The target is a Roadblock/LAMTOR2 domain-containing protein from Methanomicrobiales.

Target sequence: MTEKHPLREKIQGFIDEIMALEGVEACALVSRDGLVMGKCFEQHIPASTFAAMSATMLASSEASASIVHIKPPHVVLAEADNATILVMGAGSGALITSLLNVSADITSVKGQLTELARRIGEEV

Starting binder: NLSIREIIQRLIQRIQRIIERLEEQEAELEEEDDEEDEEEIPLMRAAIAVLRSFMETLQEILESLQ

Structure prediction before any mutation:
Amino acid sequence: MTEKHPLREKIQGFIDEIMALEGVEACALVSRDGLVMGKCFEQHIPASTFAAMSATMLASSEASASIVHIKPPHVVLAEADNATILVMGAGSGALITSLLNVSADITSVKGQLTELARRIGEEV
Amino acid sequence: NLSIREIIQRLIQRIQRIIERLEEQEAELEEEDDEEDEEEIPLMRAAIAVLRSFMETLQEILESLQ
């Protein structure tokens, strides 16, 4: 019988919700400083490195937006021929990063993750 | 009242914290002597190197704004 910390259970629940979205192959909930709070990746994937680089992508994009006087981006997308990386802020302290396959409806995933990111920002 | 200088300073601070977190994680993996973890260490070092180079560029830009 495993005892679980309430925050750890909430984070796992969020990870499960993200993974339930069609087209999502992997994800992590990450602090803005690159600390992995929760993840679902295949074991051979370097999740800590990916999380650090995802946090950098978001931070750089937010800085770019500030330089040109627009609001912080809702989402950062890196679209490759065979997959898409989607990074989204979740409150002031966290972010969602995810790997989407080619069949994913980017607009639909983005919309559903936006609602989830708001909920995550309230909890973490 | 966010100047370009302040925006770059905040980005530098964030990247520095990301580097520090990644260095802590690398040190923890080295102590575990797990062969699977050892495969990630070179990637972590490569990422740290890229981030340090980026931060150096940002610091040079910051100095040029003075």

All structures and outcomes here are computed predictions rather than measurements, and real binding may differ.

## Step 1

What does E40L+A47V do to the starting binder's interaction with the target?

It is predicted to loosen it. Glu40, on the binder's second helix, originally rests against target Pro46 and hydrogen bonds to Thr49, including its backbone, while binder Ala47 grazes target Thr49 and Met53. The variant cannot be placed reliably. Leucine's inability to form those hydrogen bonds is a plausible cause, though valine may contribute. The starting design remains the incumbent.

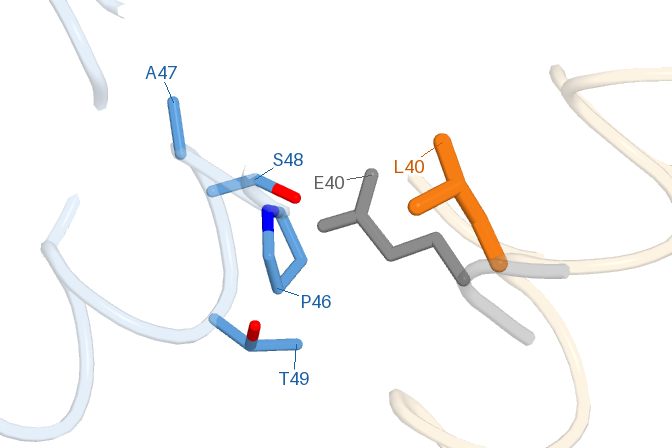
E40L beside target Pro46, Ser48 and Thr49, with the old side chain gray, the new one orange and target residues blue. The close-ups each come from a single predicted structure, whose polar contacts are dashed; the description keeps to bonds found in a majority of the models.

## Step 2

Does E40M+M44F+L51I damage the interface?

Yes, predicted binding suffers, and the swaps are dropped. In the incumbent, Met44 brushes target Ser48 and Thr49, and Leu51 lies against target Met53 and Thr56. No dependable binding arrangement emerges for the variant. Losing Glu40's carboxylate, adding a bulky ring at 44 or moving the branch point at 51 could each be responsible.

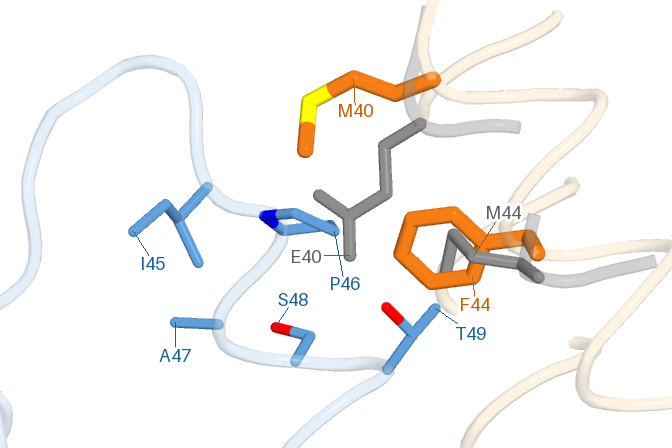
E40M and M44F beside the target stretch from Ile45 to Thr49.

## Step 3

Is E36A+A47Q likely to strengthen binding?

No, it is expected to weaken it, so the incumbent stays. Binder Glu36 only skims target Gln43 and His44, much as binder Ala47 skims target Thr49 and Met53. Glutamine may be too large for the space alanine occupies, but the new contacts are uncertain and neither swap is tested alone.

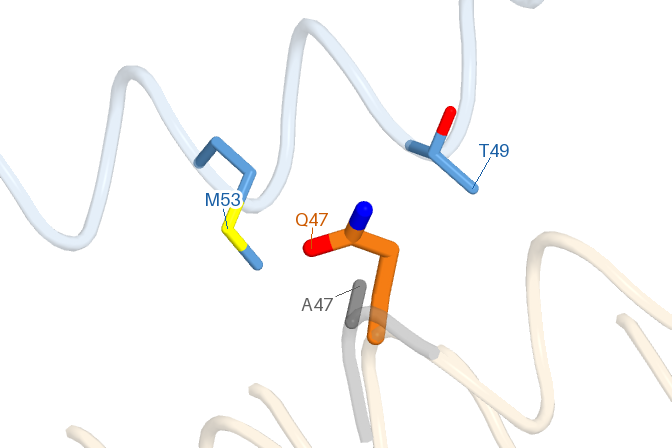
A47Q near target Thr49 and Met53.

## Step 4

How does R14Q+Q25E+E40L affect the interaction?

The modelled interaction loosens, and nothing is kept. Arg14, on the binder's first helix, normally leans on target Arg32 and forms a salt bridge with target Asp33. Binder Gln25 lightly meets target Gly34 to Val36 and Ser48. The variant's placement is unclear, but neutral glutamine cannot keep the salt bridge, nor leucine Glu40's hydrogen bonds, and either loss could matter.

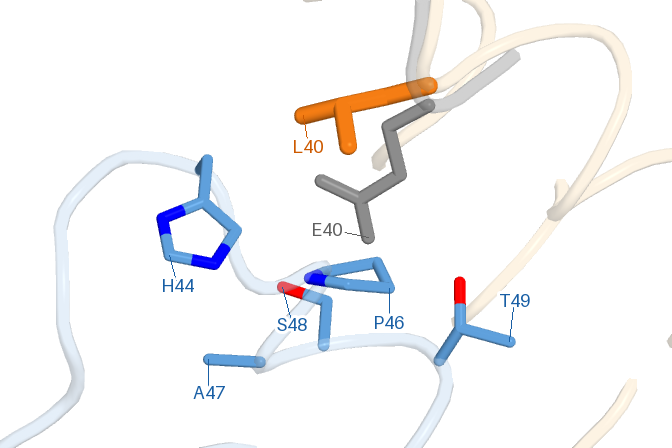
E40L with target His44, Pro46, Ser48 and Thr49.

## Step 5

Would I7V+P42A harm the interface?

No, binding is predicted to hold. Binder Ile7 sits against Ala63, Ser66 and Ile67 on a target helix, and the shorter valine no longer reaches Ile67. Binder position 42 has no lasting contact before or after. Glu40 also loses its Pro46 contact and a hydrogen bond to Thr49, though it keeps the backbone bond. These losses seem tolerable, but without a gain the incumbent stays.

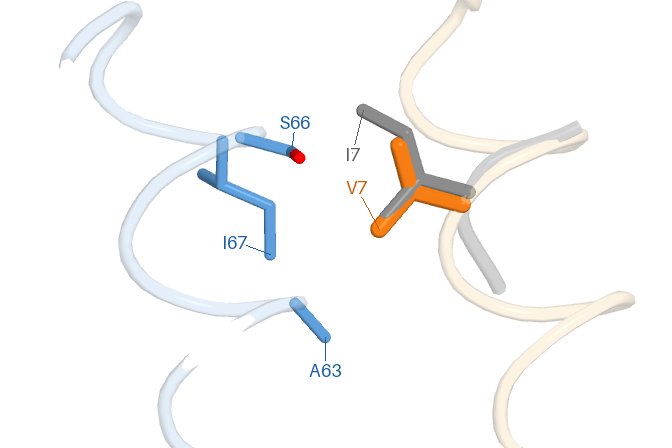
I7V with target Ala63, Ser66 and Ile67.

## Step 6

Is R17K+E40V+L43H likely to improve binding?

No, predicted binding weakens, and the set is discarded. The incumbent's Arg17 forms a salt bridge with target Asp33, and its Leu43 touches target Pro46. Lysine preserves the positive charge, whereas valine removes Glu40's hydrogen bonding group. That makes E40V the natural suspect, although there is no trustworthy complex to check this against.

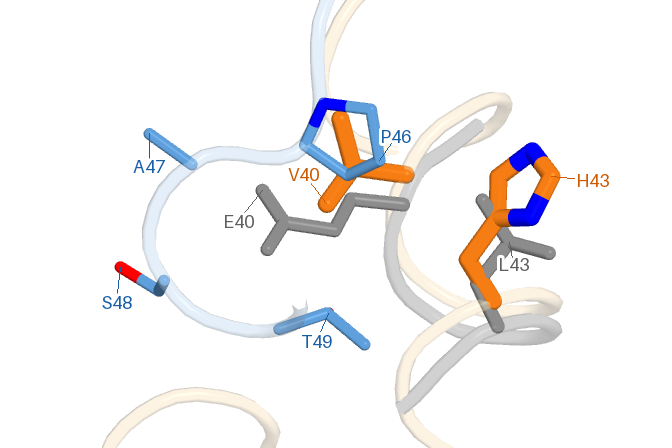
E40V and L43H beside target Pro46 through Thr49.

## Step 7

What happens to the interaction with E40D+A47H?

It loosens in the prediction, leaving the incumbent in place. Aspartate keeps Glu40's charge but is one carbon shorter and may not reach target Thr49. Histidine could also crowd target Thr49 and Met53, which alanine only grazes. With the docking unresolved, both explanations remain open.

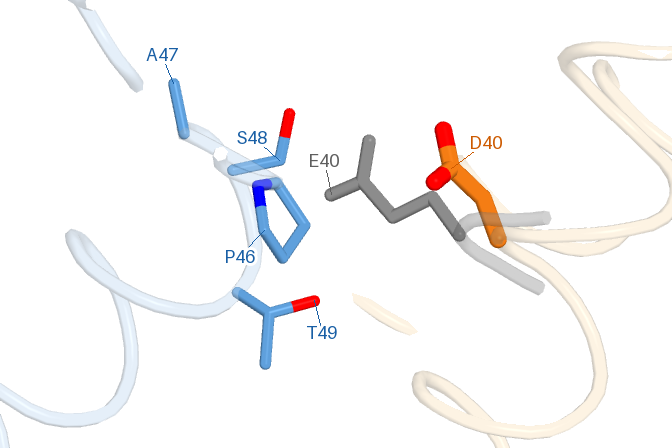
E40D near target Pro46, Ser48 and Thr49.

## Step 8

Does S64A hurt the interface?

No, computed binding is about the same. Near the end of the binder's second helix, neither serine nor alanine steadily engages the target. Elsewhere, binder Leu11 picks up target Ser60 and binder Glu40 picks up target Ser48, without evident benefit. The swap is not adopted.

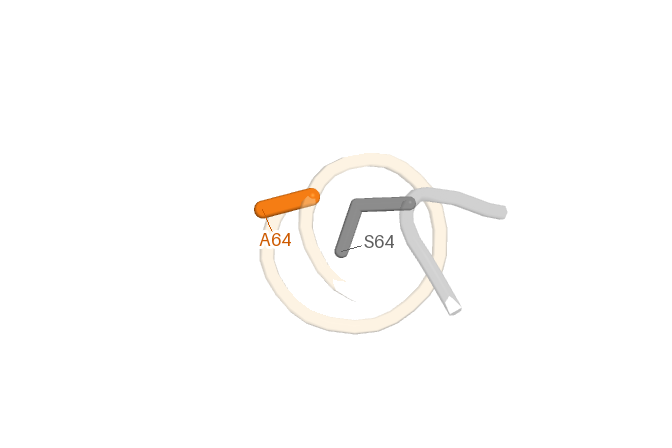
S64A, with no target residue close enough to show.

## Step 9

Should E36K+E40L strengthen binding?

No, weaker binding is expected, and the starting design is still the incumbent. Lysine reverses a charge at the fringe of the interface, by target Gln43 and His44, while leucine again removes the group that bonds to target Thr49. The variant finds no convincing placement. Suspicion of E40L grows, though it has always come with other swaps.

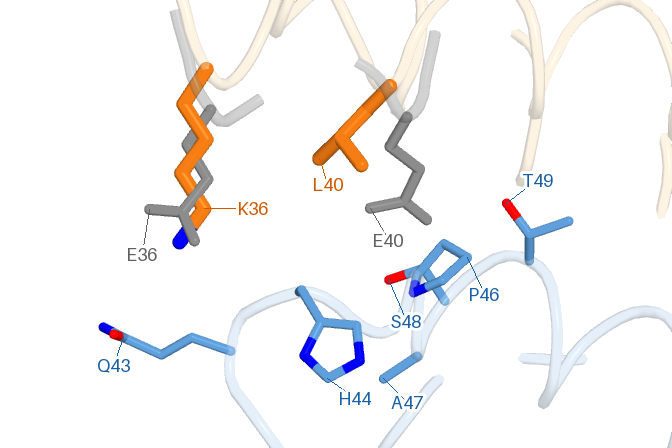
E36K and E40L with target Gln43, His44, Pro46 and Thr49.

## Step 10

What does I4T+L43H+V50F do to the interaction?

It is predicted to tighten it, and this design becomes the incumbent. Binder Val50 has no steady partner, but the larger Phe50 reaches target Met53, whose flexible, sulfur-bearing side chain suits an aromatic ring. Binder His43 keeps leucine's contact with target Pro46 and adds Thr49. Binder Thr4 now brushes target Ile67, and binder Gln25 gains a hydrogen bond to target Ser48.

No single swap can take the credit, but L43H's presence here suggests that the trouble in step 6 comes from its companions.

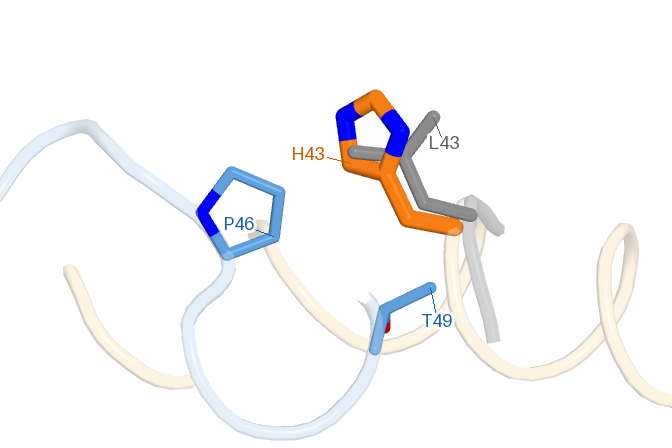
L43H beside target Pro46 and Thr49.

## Step 11

Does D33G+L62V damage the interface?

No, it benefits predicted binding, and both swaps carry forward. Neither binder position, 33 in the loop or 62 on the second helix, holds a target contact before or after. Elsewhere, binder Thr4 settles against target Ile67, binder Glu36 hydrogen bonds to target Gln43, and binder Arg21 shifts from target Leu35 to the target's own Asp33. The effect appears indirect, perhaps through an adjustment of the helices.

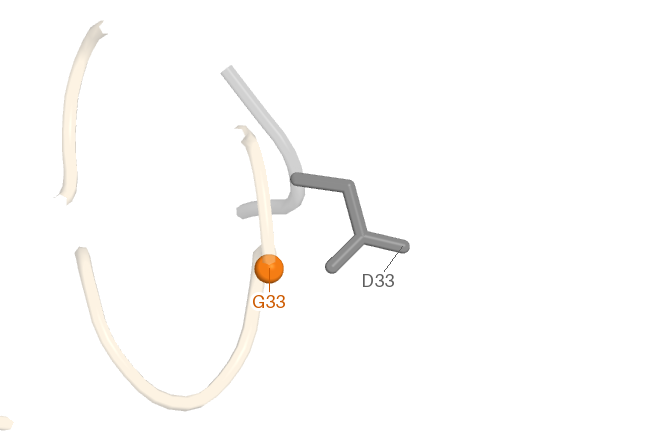
D33G on the binder, with no target residue within drawing range.

## Step 12

Is L11M+R17Y+E40R likely to strengthen binding?

No, it is predicted to weaken it greatly, and is rejected. In the incumbent, Leu11 nestles against target Ala59, Ser60 and Ala63, Arg17 pairs with target Asp33, and Glu40 bonds to the backbone of target Ser48 and Thr49. No reliable complex emerges, but tyrosine lacks the charge for a salt bridge, and arginine cannot replace glutamate as a hydrogen bond acceptor. Methionine may also fit less snugly.

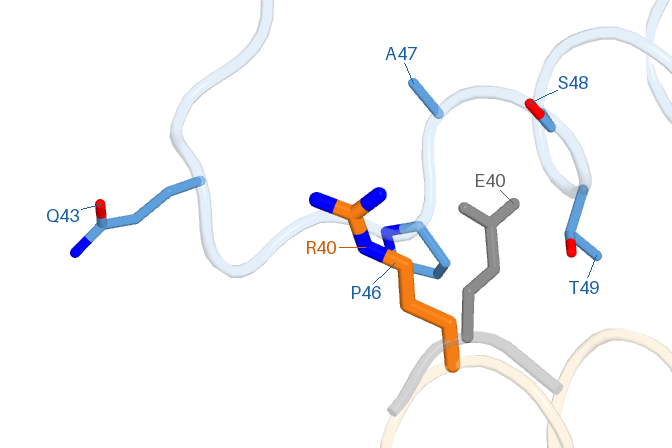
E40R with target Gln43, Pro46, Ser48 and Thr49.

## Step 13

How does P42G+H43D change the interaction?

The computed interaction loosens, so the incumbent stands. Binder His43 lies against target Pro46 and Thr49, which aspartate hardly reaches. Position 42 stays out of contact, though glycine may make its helix less stable. Binder Arg21, Glu36 and Glu40 also lose contacts with target Asp33, Gln43 and Pro46, respectively. Poorer packing, extra flexibility or both could explain the result.

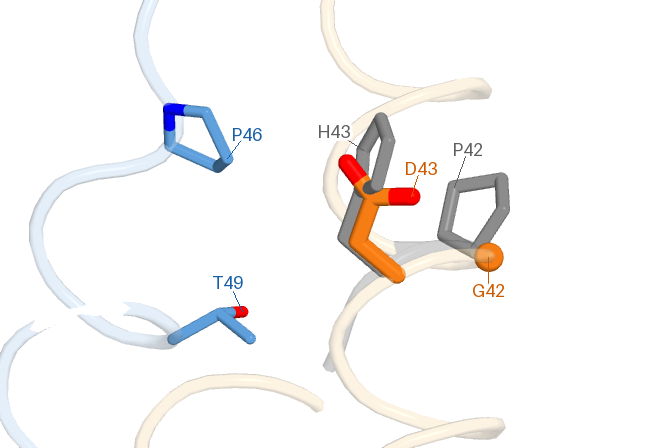
P42G and H43D near target Pro46 and Thr49.

## Step 14

Would L11A+F54R harm the interface?

Yes, predicted binding suffers badly, and neither swap is kept. Alanine probably leaves a gap where binder Leu11 covers target Ala59, Ser60 and Ala63. Binder Phe54 only grazes target Thr56 and Ser60, but arginine there might bury a charge or disturb the binder's core. The variant's placement is too uncertain to tell.

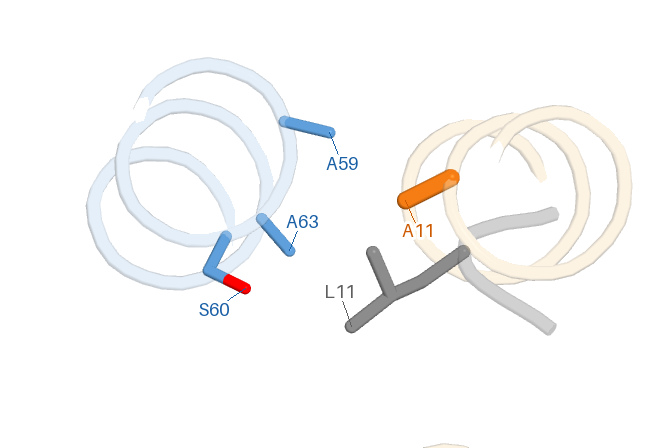
L11A with target Ala59, Ser60 and Ala63.

## Step 15

Is S53D likely to improve binding?

Yes, stronger binding is predicted, and the swap joins the incumbent. Because it comes alone, it earns the credit. Yet neither serine nor aspartate at this second-helix position steadily touches the target, so the contacts do not explain the gain. An electrostatic effect is only a guess.

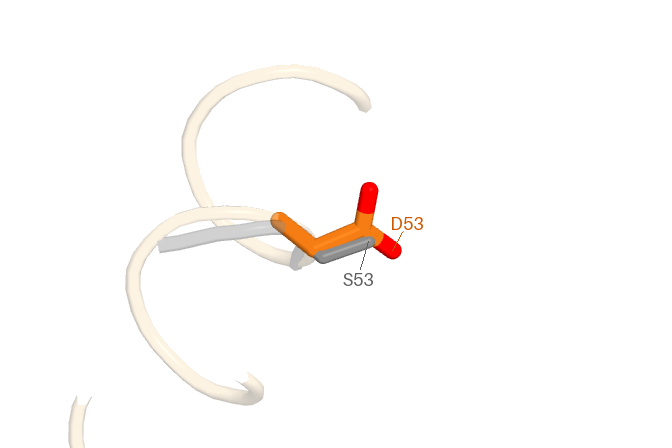
S53D, with no target residue near enough to draw.

## Step 16

What does R5A+Q25T do to the interaction?

It tightens the modelled interaction, and both swaps are kept. Binder position 5 has no lasting target contact as either residue. Binder Thr25 gives up glutamine's hydrogen bond to target Ser48 and merely brushes it. That bond appears dispensable, but the contacts leave the improvement unexplained.

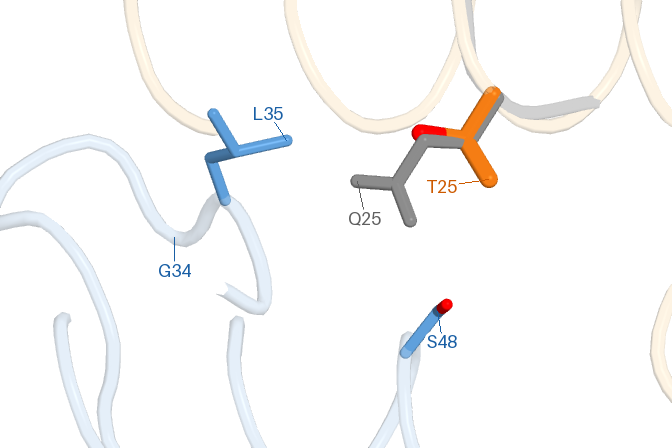
Q25T near target Gly34, Leu35 and Ser48.

## The resulting design

The best design carries I4T+R5A+Q25T+D33G+L43H+V50F+S53D+L62V. It fares far better than the start in the predictions, and its interface is modelled with confidence.

Final binder: NLSTAEIIQRLIQRIQRIIERLEETEAELEEEGDEEDEEEIPHMRAAIAFLRDFMETLQEIVESLQ

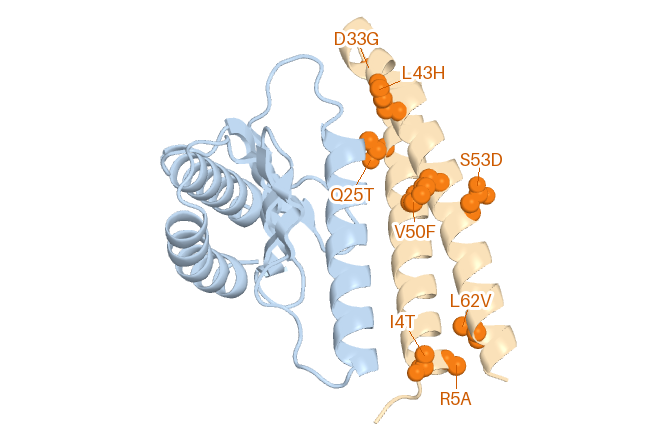
The whole final complex, with the target pale blue, the binder pale orange and side chains that differ from the start as orange spheres.

On the binder's first helix, the predictions favor aliphatic side chains against the target's helical face: Ile7 on Ala63, Ser66 and Ile67, Leu11 on Ala59, Ser60 and Ala63, and Ile18 and Leu22 around Ala52. Binder Arg14 and Arg17 supply positive charge for target Asp33.

On the second helix, they favor Glu40, whose carboxylate reaches the backbone of target Ser48 and Thr49, and His43 against target Pro46 and Thr49. Binder Met44 adds a backbone hydrogen bond to that same threonine. The large hydrophobic side chains of binder Phe50, Leu51 and Phe54 cover target Met53 and Thr56, while binder Asp53 helps without steady contact.

The predictions disfavor designs that replace Glu40, enlarge binder Ala47, put aspartate at 43, change Leu11 or Phe54, or remove the charges facing target Asp33. All these warnings come from combined swaps, and keeping Glu40 is the one with the most repeated support.